Redesigning a minibinder against a DUF4406 domain-containing protein

The starting design is a 73-residue minibinder that lays its N-terminal strand between strands of its target, a DUF4406 domain-containing protein from Microbacterium plantarum. Its first and third helices rest on a neighbouring surface. All structures and outcomes here are computed predictions, and experiments might tell a different story.

Target sequence: MRRNLDRLEEAAWPLFEAGHIPMIGEWVALPVLASAGALGPTDPLAEKVMYPVAHRLLQRCDAVLRLPGESRGADQDVAIARERGIPVYTALRDVPGVA

Starting design: GIIFIFMRPLTEEEARRFAERVIEKLREAYRSGEISEEEFEEAVRELSSGDISPKERAALIAEALDLLRRARR

Backbone model:
């Protein structure tokens, strides 16, 4: 199964309620693509925005949550997180503060 | 998919309770033979330290989670 934005967004409220700020790459990348005049997420420009957004977020985030689903981009992001020594959680309940 | 998290500061009590939950997962891995006694005891010693900064604690948590991930192979 490929990346599912709706599934990611379902986790946003529990993370916010725990006092954290969740960030999903599409929340930044899609408006940036629209600002650049892209016609949608399949526009060739999408790749030039999506990967840098993820990488710039990784430089500043405190942790990541990897949810199920095939995604080469997500796998690369997790590898970077591990190399940088920031926690990678694989279940929402494992994130500190989440009930 | 992946969610990037910007964490709120945890209180000392919250951080301690979270470390205890990670230790519980490490204990389960040890009891099932997925990690060695040496790996378990070292991780618990590090996570139970009372004099670590939040940054040091995050790094130790990351190491423990990585150990658990590798153990599932």
């Amino acid at each position: 199964m490929r990346r599912n934005l709706d599934r990611l967004e379902e986790a946003a409220w529990p993370l916010f309620e725990a006092g954290h700020i969740p960030m999903i790459g599409e929340w930044v990348a899609l408006p940036v693509l629209a600002s650049a005049g892209a016609l949608g997420p399949t526009d060739p420009l999408a790749e030039k925005v999506m990967y840098p957004v993820a990488h710039r977020l990784l430089q500043r985030c405190d942790a990541v949550l990897r949810l199920p689903g095939e995604s080469r981009g997500a796998d690369q992001d997790v590898a970077i997180a591990r190399e940088r020594g920031i926690p990678v959680y694989t279940a929402l309940r494992d994130v500190p503060g989440v009930a | 998919g992946i969610i990037f998290i910007f964490m709120r500061p945890l209180t000392e009590e919250e951080a301690r309770r979270f470390a205890e939950r990670v230790i519980e997962k490490l204990r389960e891995a040890y009891r099932s033979g997925e990690i060695s006694e040496e790996e378990f005891e070292e991780a618990v010693r590090e996570l139970s330290s009372g004099d670590i900064s939040p940054k040091e604690r995050a790094a130790l948590i990351a190491e423990a989670l990585d150990l658990l991930r590798r153990a599932r192979r």

The binder's strand makes backbone hydrogen bonds to target Ile21 and Met23 on one side and to the stretch from Asp62 to Leu67 on the other. Its side chains alternate, with Ile2, Phe4 and Phe6 on one face and Ile3 and Ile5 on the other. Binder Met7 and Arg8 lead out past target His20, while the helices meet the target's C-terminal region around Pro87, Tyr89 and Pro96. Each mutant is built on the running best, initially this design.

1. The first mutant combines F4V, M7K and A62H. Binder Phe4 sits among target Met23, Ala54, Leu57, Leu58 and Cys61, binder Met7 touches target His20, Asp62 and Pro96, and binder Ala62 lies against target Gly85 to Pro87. It is a far poorer predicted binder than the start and is dropped. No reliable placement emerges. An underfilled pocket, a partly buried charge or crowding under the helix could each be responsible.

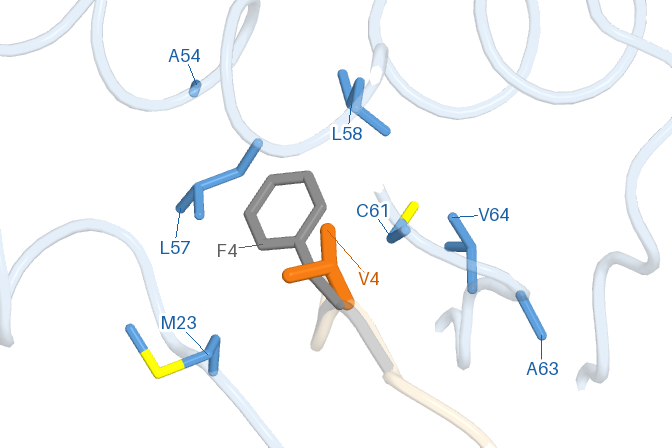
F4V, with the old side chain gray, the new one orange and target residues, including Met23, Leu57 and Leu58, blue. Dashes in these pictures mark polar contacts in a single prediction; the text goes by what most predictions agree on, which may be fewer bonds.

2. Next come I3V, R8K and A62V. Binder Ile3 contacts target Leu8, Leu15, Pro22, Ile24 and Leu65, binder Arg8 hydrogen-bonds to target Ala18 and His20, and binder Ala62 faces target Pro87. This too is a much poorer predicted binder, with no dependable docking to inspect, and the start is retained. Both mutants so far enlarge Ala62, but neither isolates that replacement.

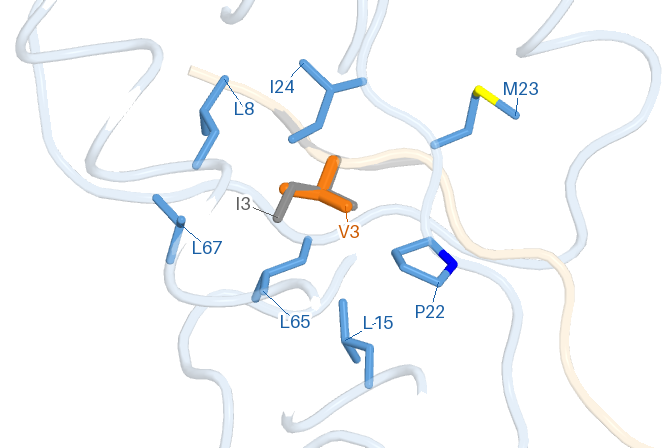
I3V among target Leu8, Leu15, Pro22, Ile24 and Leu65.

3. This mutant carries I2V, L65E and R69L. Binder Ile2 touches target Val64, Ala74 and Asp77, binder Leu65 covers target Pro87 and Tyr89, and binder Arg69 lies against the similarly charged target Arg82. It is a poorer predicted binder and is set aside. The valine trades target Val64 for Arg66, and both new helix residues only graze the target. Weaker helix packing may outweigh any relief from charge repulsion.

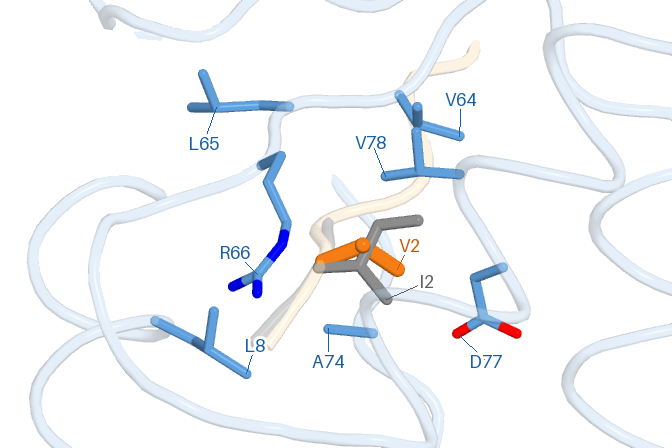
I2V beside target Val64, Arg66, Ala74 and Asp77.

4. F6W replaces a binder ring that rests against target Met23, Leu57, Arg60 and Cys61. The mutant is a better predicted binder and becomes the running best. Trp6 keeps those neighbours and adds a hydrogen bond to the backbone of target Arg60, while binder Met7 picks up target Val95. The indole probably suits this site because it offers both a broad aromatic face and an NH donor.

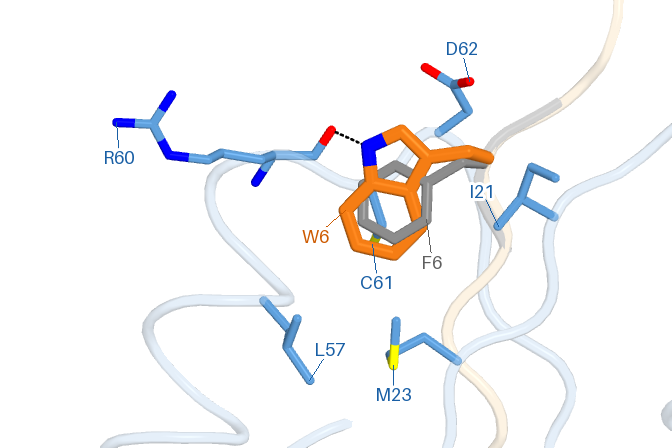
F6W with target Met23, Leu57, Arg60 and Cys61.

5. L10I, F18E and R72S are made together. Binder Leu10 touches target Pro96, binder Phe18 touches target Tyr89 and Pro96, and binder Arg72 has no lasting partner on the target. The result is a better predicted binder, and all three are carried forward. Ile10 only brushes Pro96, and Glu18 and Ser72 make no persistent contact. Elsewhere, binder Ala59 gains target Pro87, binder Ala62 moves from target Gly85 and Ile86 to Tyr89, and binder Arg8 settles against target His20, while binder Lys25 loses its salt bridge to target Asp94. A reseating of the third helix may explain the gain, though no single replacement can be credited.

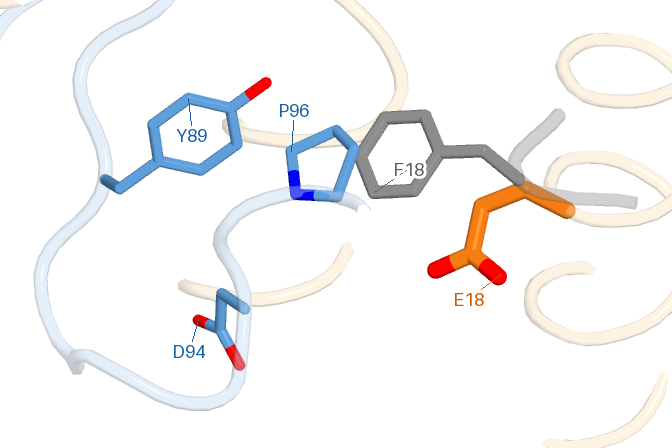
F18E near target Tyr89, Asp94 and Pro96.

6. R69E reverses the charge of binder Arg69, which now forms a salt bridge with target Asp94 and lies close to target Arg93. The mutant is a poorer predicted binder and is not kept. Glu69 pairs with Arg93 but sits near Asp94. Each charge thus meets an attraction and a repulsion, and the arrangement with arginine appears the more favorable.

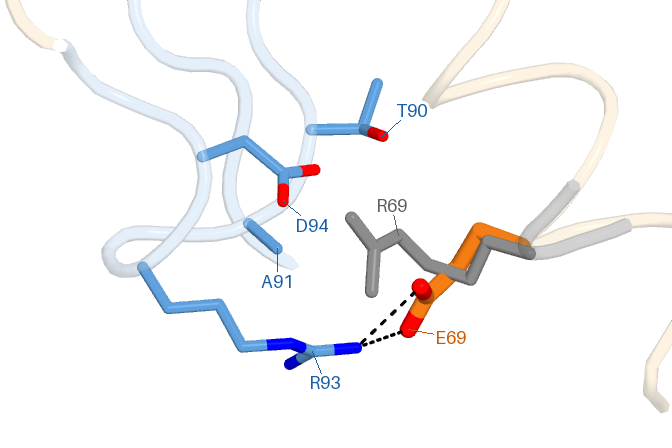
R69E beside target Thr90, Arg93 and Asp94.

7. I3V, now alone, shortens the binder side chain lying among target Leu8, Leu15, Pro22 and Leu65. Predicted binding is about unchanged, so Ile3 stays. Val3 keeps its backbone pairing and reaches target Ile24, but gives up side-chain contact with Leu15 and Leu65. This tolerance suggests that the second mutant suffered from its other replacements or their combination, although the background has since changed.

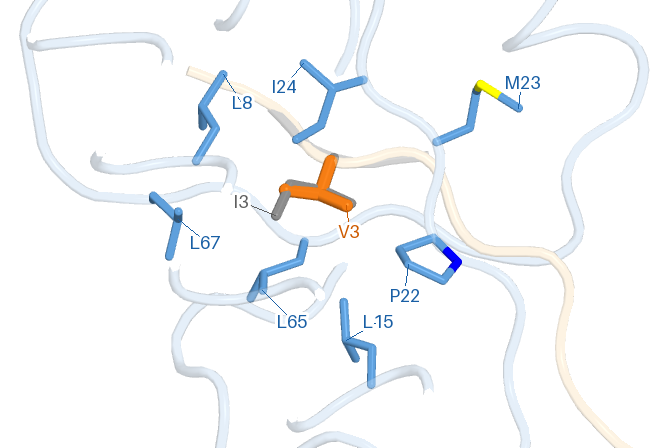
I3V with target Leu8, Leu15, Pro22, Ile24 and Leu65.

8. G1T, F4M and L65I come as a set. Binder Gly1 pairs with the backbone of target Leu67, binder Phe4 fills the pocket by target Ala54 and Leu58, and binder Leu65 now leans on target Asp94. This is a far poorer predicted binder and is discarded. Thr1 loses the backbone pairing, Met4 no longer reaches Ala54, and Ile65 makes only glancing contact. Binder Asp66 also lets go of target Thr90. Strand and helix both seem to loosen, so the blame cannot be assigned to one site.

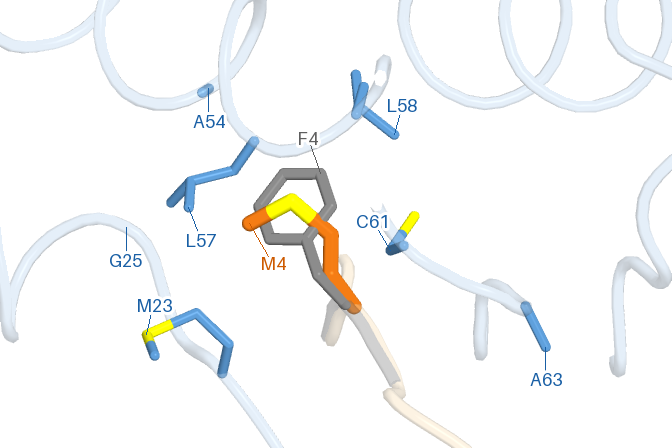
F4M among target Met23, Ala54, Leu57, Leu58 and Cys61.

9. T11S removes a methyl group from a binder loop residue that has no regular contact with the target. The mutant is a better predicted binder and takes over as the running best. Ser11 does not engage the target either, and the contacts offer no explanation for the improvement.

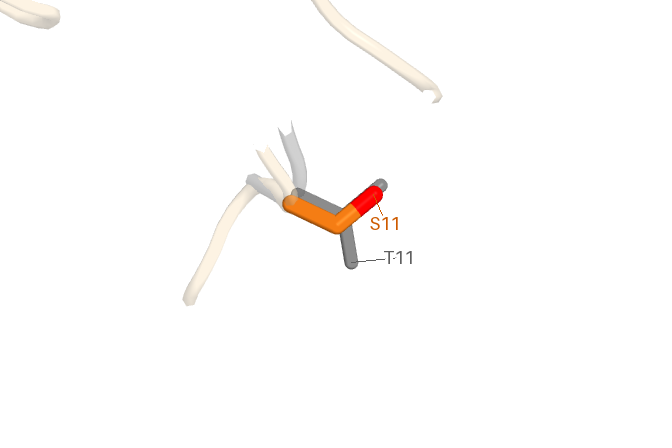
T11S, with no target residue near enough to be drawn.

10. S48R puts a long, charged side chain on the binder's second helix, where Ser48 has no stable target partner. It is about as good a predicted binder as the running best, which is retained. Arg48 finds no partner either, which probably explains the indifference, despite small contact changes around binder Met7 and Ala59.

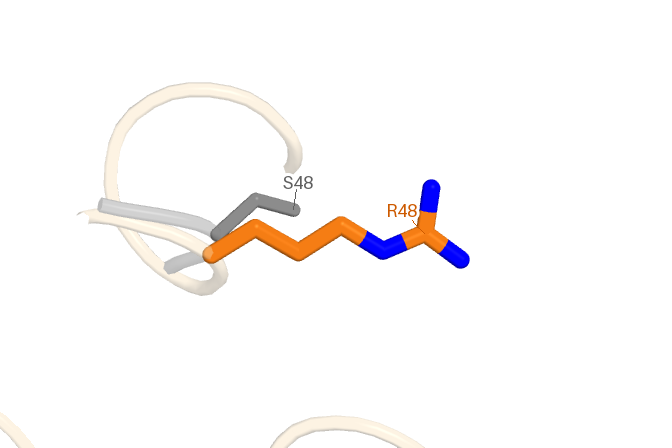
S48R, with no target residue within drawing range.

11. D66Y replaces binder Asp66, which touches and hydrogen-bonds to target Thr90. The outcome is a poorer predicted binder, and the aspartate stays. Tyr66 still lies against Thr90 but lacks the hydrogen bond, and binder Arg69 loses contact with target Ala91. A short polar link seems to hold this part of the helix better than aromatic bulk does.

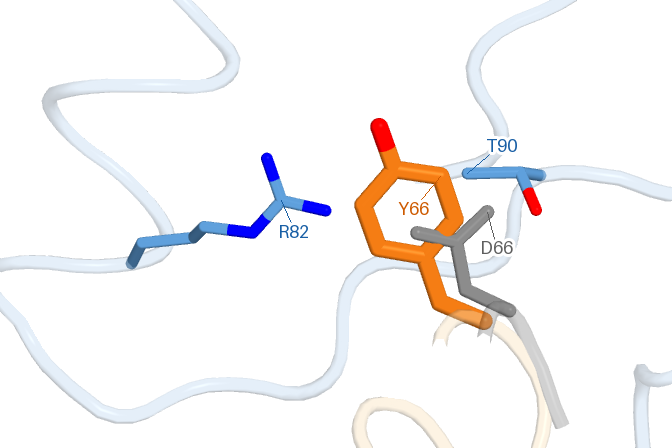
D66Y near target Arg82 and Thr90.

12. I2L moves the branch point of binder Ile2, which contacts target Val64 and Asp77. The mutant is a comparable predicted binder and is not adopted. Leu2 keeps both neighbours and adds target Arg66, suggesting that this site is not particular about the exact aliphatic shape.

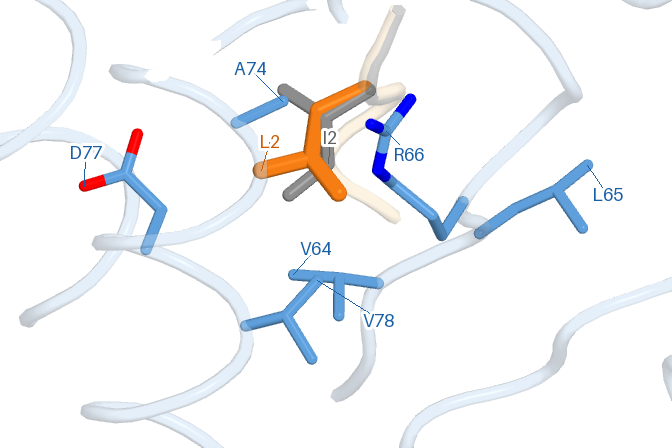
I2L beside target Val64, Arg66 and Asp77.

13. R69Q neutralizes binder Arg69, which hydrogen-bonds to target Thr90, touches Ala91 and pairs with Asp94 next to Arg93. This gives a poorer predicted binder, so arginine remains. Gln69 preserves only the Thr90 bond, while binder Asp66 gains a salt bridge to target Arg82. Taken with R69E, this implies that arginine's reach and pairing with Asp94 are worth the nearby positive charge.

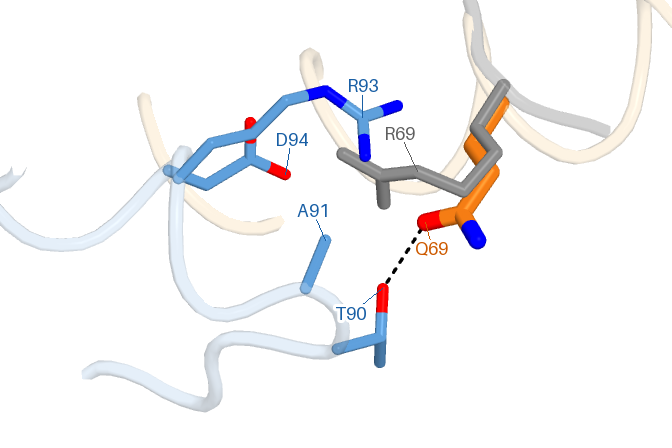
R69Q with target Thr90, Ala91, Arg93 and Asp94.

14. F4Y adds a hydroxyl to the binder ring enclosed by target Met23, Ala54, Leu57, Leu58 and Cys61. As a predicted binder the mutant is roughly level with the running best, and Phe4 is kept. Tyr4 retains the pocket contacts and hydrogen-bonds to target Asp77, while binder Ile3 loses target Ile24. The new bond may only repay the cost of taking the hydroxyl out of water.

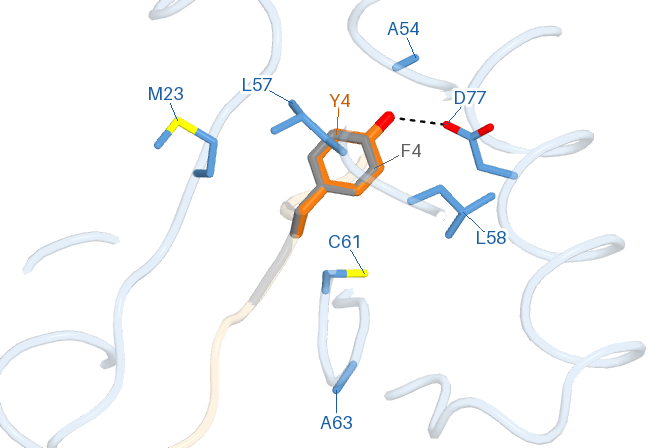
F4Y among target Met23, Ala54, Leu58 and Asp77.

15. M7Y puts a ring where binder Met7 threads among target His20, Asp62, Ala63, Val95 and Pro96. The mutant is a far poorer predicted binder and is dropped. Tyr7 keeps most of these contacts and hydrogen-bonds to target Tyr89, but loses Val95, and binder Arg8 no longer rests against His20. A rigid ring may fit less comfortably than flexible methionine, although the contacts hardly account for so large a fall.

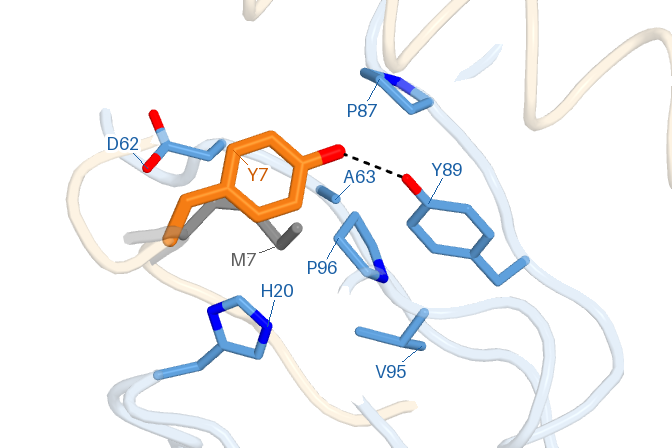
M7Y with target His20, Asp62, Tyr89, Val95 and Pro96.

16. W6H, M7P and S48R alter the binder's tryptophan by target Arg60, its methionine between target His20 and Pro96, and its noncontacting serine. Together they make a poorer predicted binder, leaving the running best in place. His6 keeps its backbone pairing but touches only target Ile21. Pro7, having no amide hydrogen, loses the backbone bond to target Asp62 and contacts only that residue and Ala63. Since S48R alone changes little, the other two replacements are the likely cause.

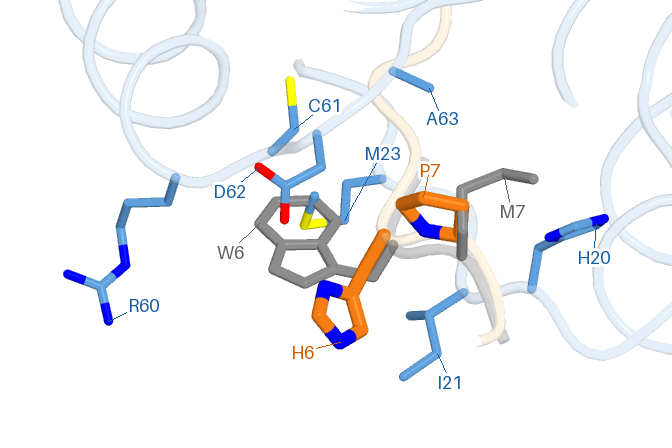
W6H and M7P near target His20, Ile21, Arg60, Asp62 and Ala63.

17. M7S trims the binder side chain that spans target His20, Val95 and Pro96. The mutant is a poorer predicted binder, and methionine stays. Ser7 keeps the backbone bond to target Asp62 and hydrogen-bonds to His20, but the nonpolar packing disappears, and binder Arg8 loses its hydrogen bonds to target Ala18 and His20. Methionine probably both fills this hollow and steadies the following residue.

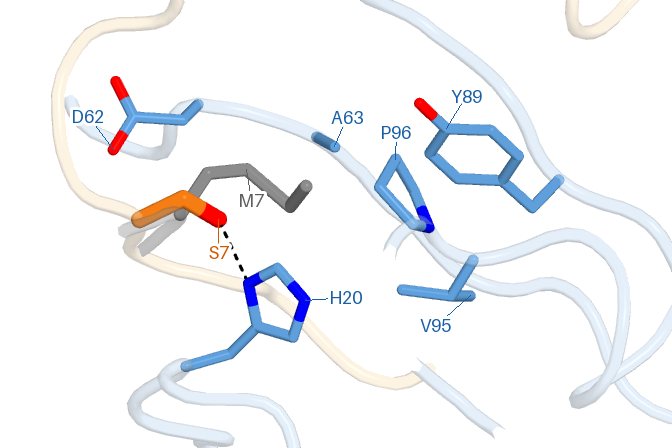
M7S beside target His20, Asp62, Val95 and Pro96.

18. I10P changes a binder loop residue that only skims target Pro96. It yields a far poorer predicted binder and is rejected. Pro10 has no sustained contact, and binder Ala59, Ala62 and Leu65 come away from target Pro87, Tyr89 and Asp94, respectively. Proline's restricted backbone may prevent the loop from presenting the helices to the target.

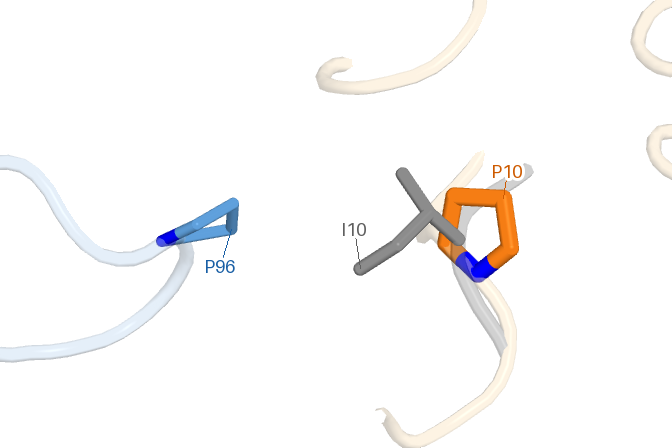
I10P near target Pro96.

19. This mutant combines I5R, W6H and R69Q. Binder Ile5 sits among target Leu15, His20, Ala63 and Val95, binder Trp6 lies by target Leu57 and Arg60, and binder Arg69 pairs with target Asp94. It is a much poorer predicted binder and is not kept. The binder shifts: Arg5 now pairs with target Ile21 instead of Asp62 and Ala63, Ile2 moves over to target Leu8, Leu15 and Pro22, and Gly1 releases target Leu67. A charge in a hydrophobic site could plausibly displace the strand, but His6 and Gln69 also lose contacts.

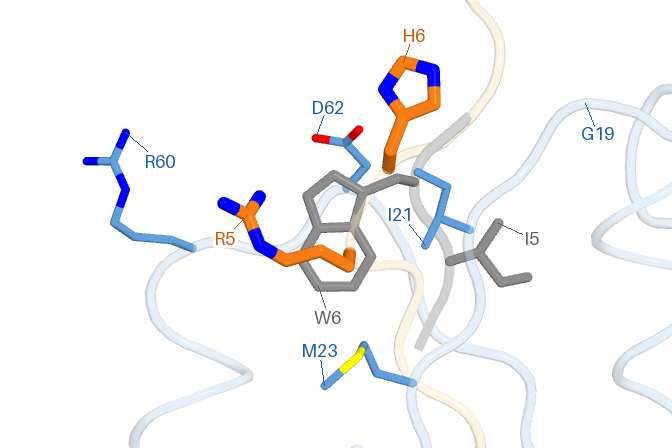
I5R and W6H, with the old binder laid onto the new pose, near target Ile21, Met23, Arg60 and Asp62.

The best design overall is the ninth mutant, which carries F6W, L10I, T11S, F18E and R72S. It is a far better predicted binder than the start, and its interface is modelled with confidence.

Final design: GIIFIWMRPISEEEARREAERVIEKLREAYRSGEISEEEFEEAVRELSSGDISPKERAALIAEALDLLRRASR

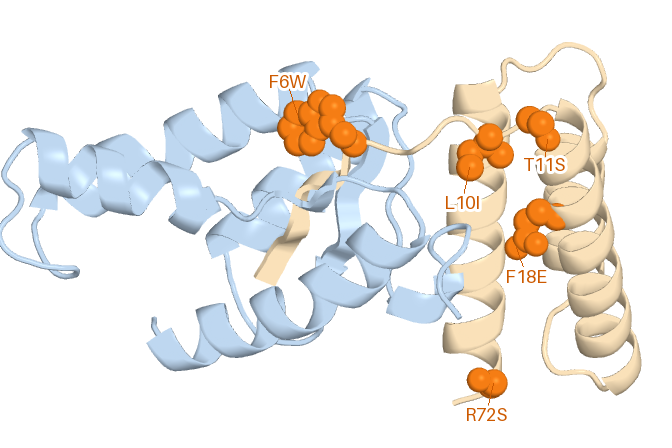
The whole final complex, with the target pale blue, the binder pale orange and the side chains that differ from the start as orange spheres.

Against this target, the predictions favor a hydrophobic strand that is hydrogen-bonded along both edges. Binder positions 2, 3 and 5 suit aliphatic side chains, with leucine tolerated at 2 and valine at 3. Position 4 suits phenylalanine or tyrosine, and position 6 does best with tryptophan, which combines packing with a bond to the backbone of target Arg60. At the strand's exit, flexible, nonpolar Met7 is preferred to tyrosine or serine, with binder Arg8 holding the target loop around His20.

On the binder's third helix, the predictions favor alanines against target Pro87 and Tyr89, Asp66 as a hydrogen-bond partner for target Thr90, and Arg69 paired with target Asp94. They argue against proline at binder position 10, tyrosine at 66 and removing the positive charge at 69. Charges at binder positions 5 and 7, nonaromatic residues at 4, histidine at 6, proline at 7 and larger residues at 1 and 62 also look unfavorable, though that evidence comes only from combined replacements.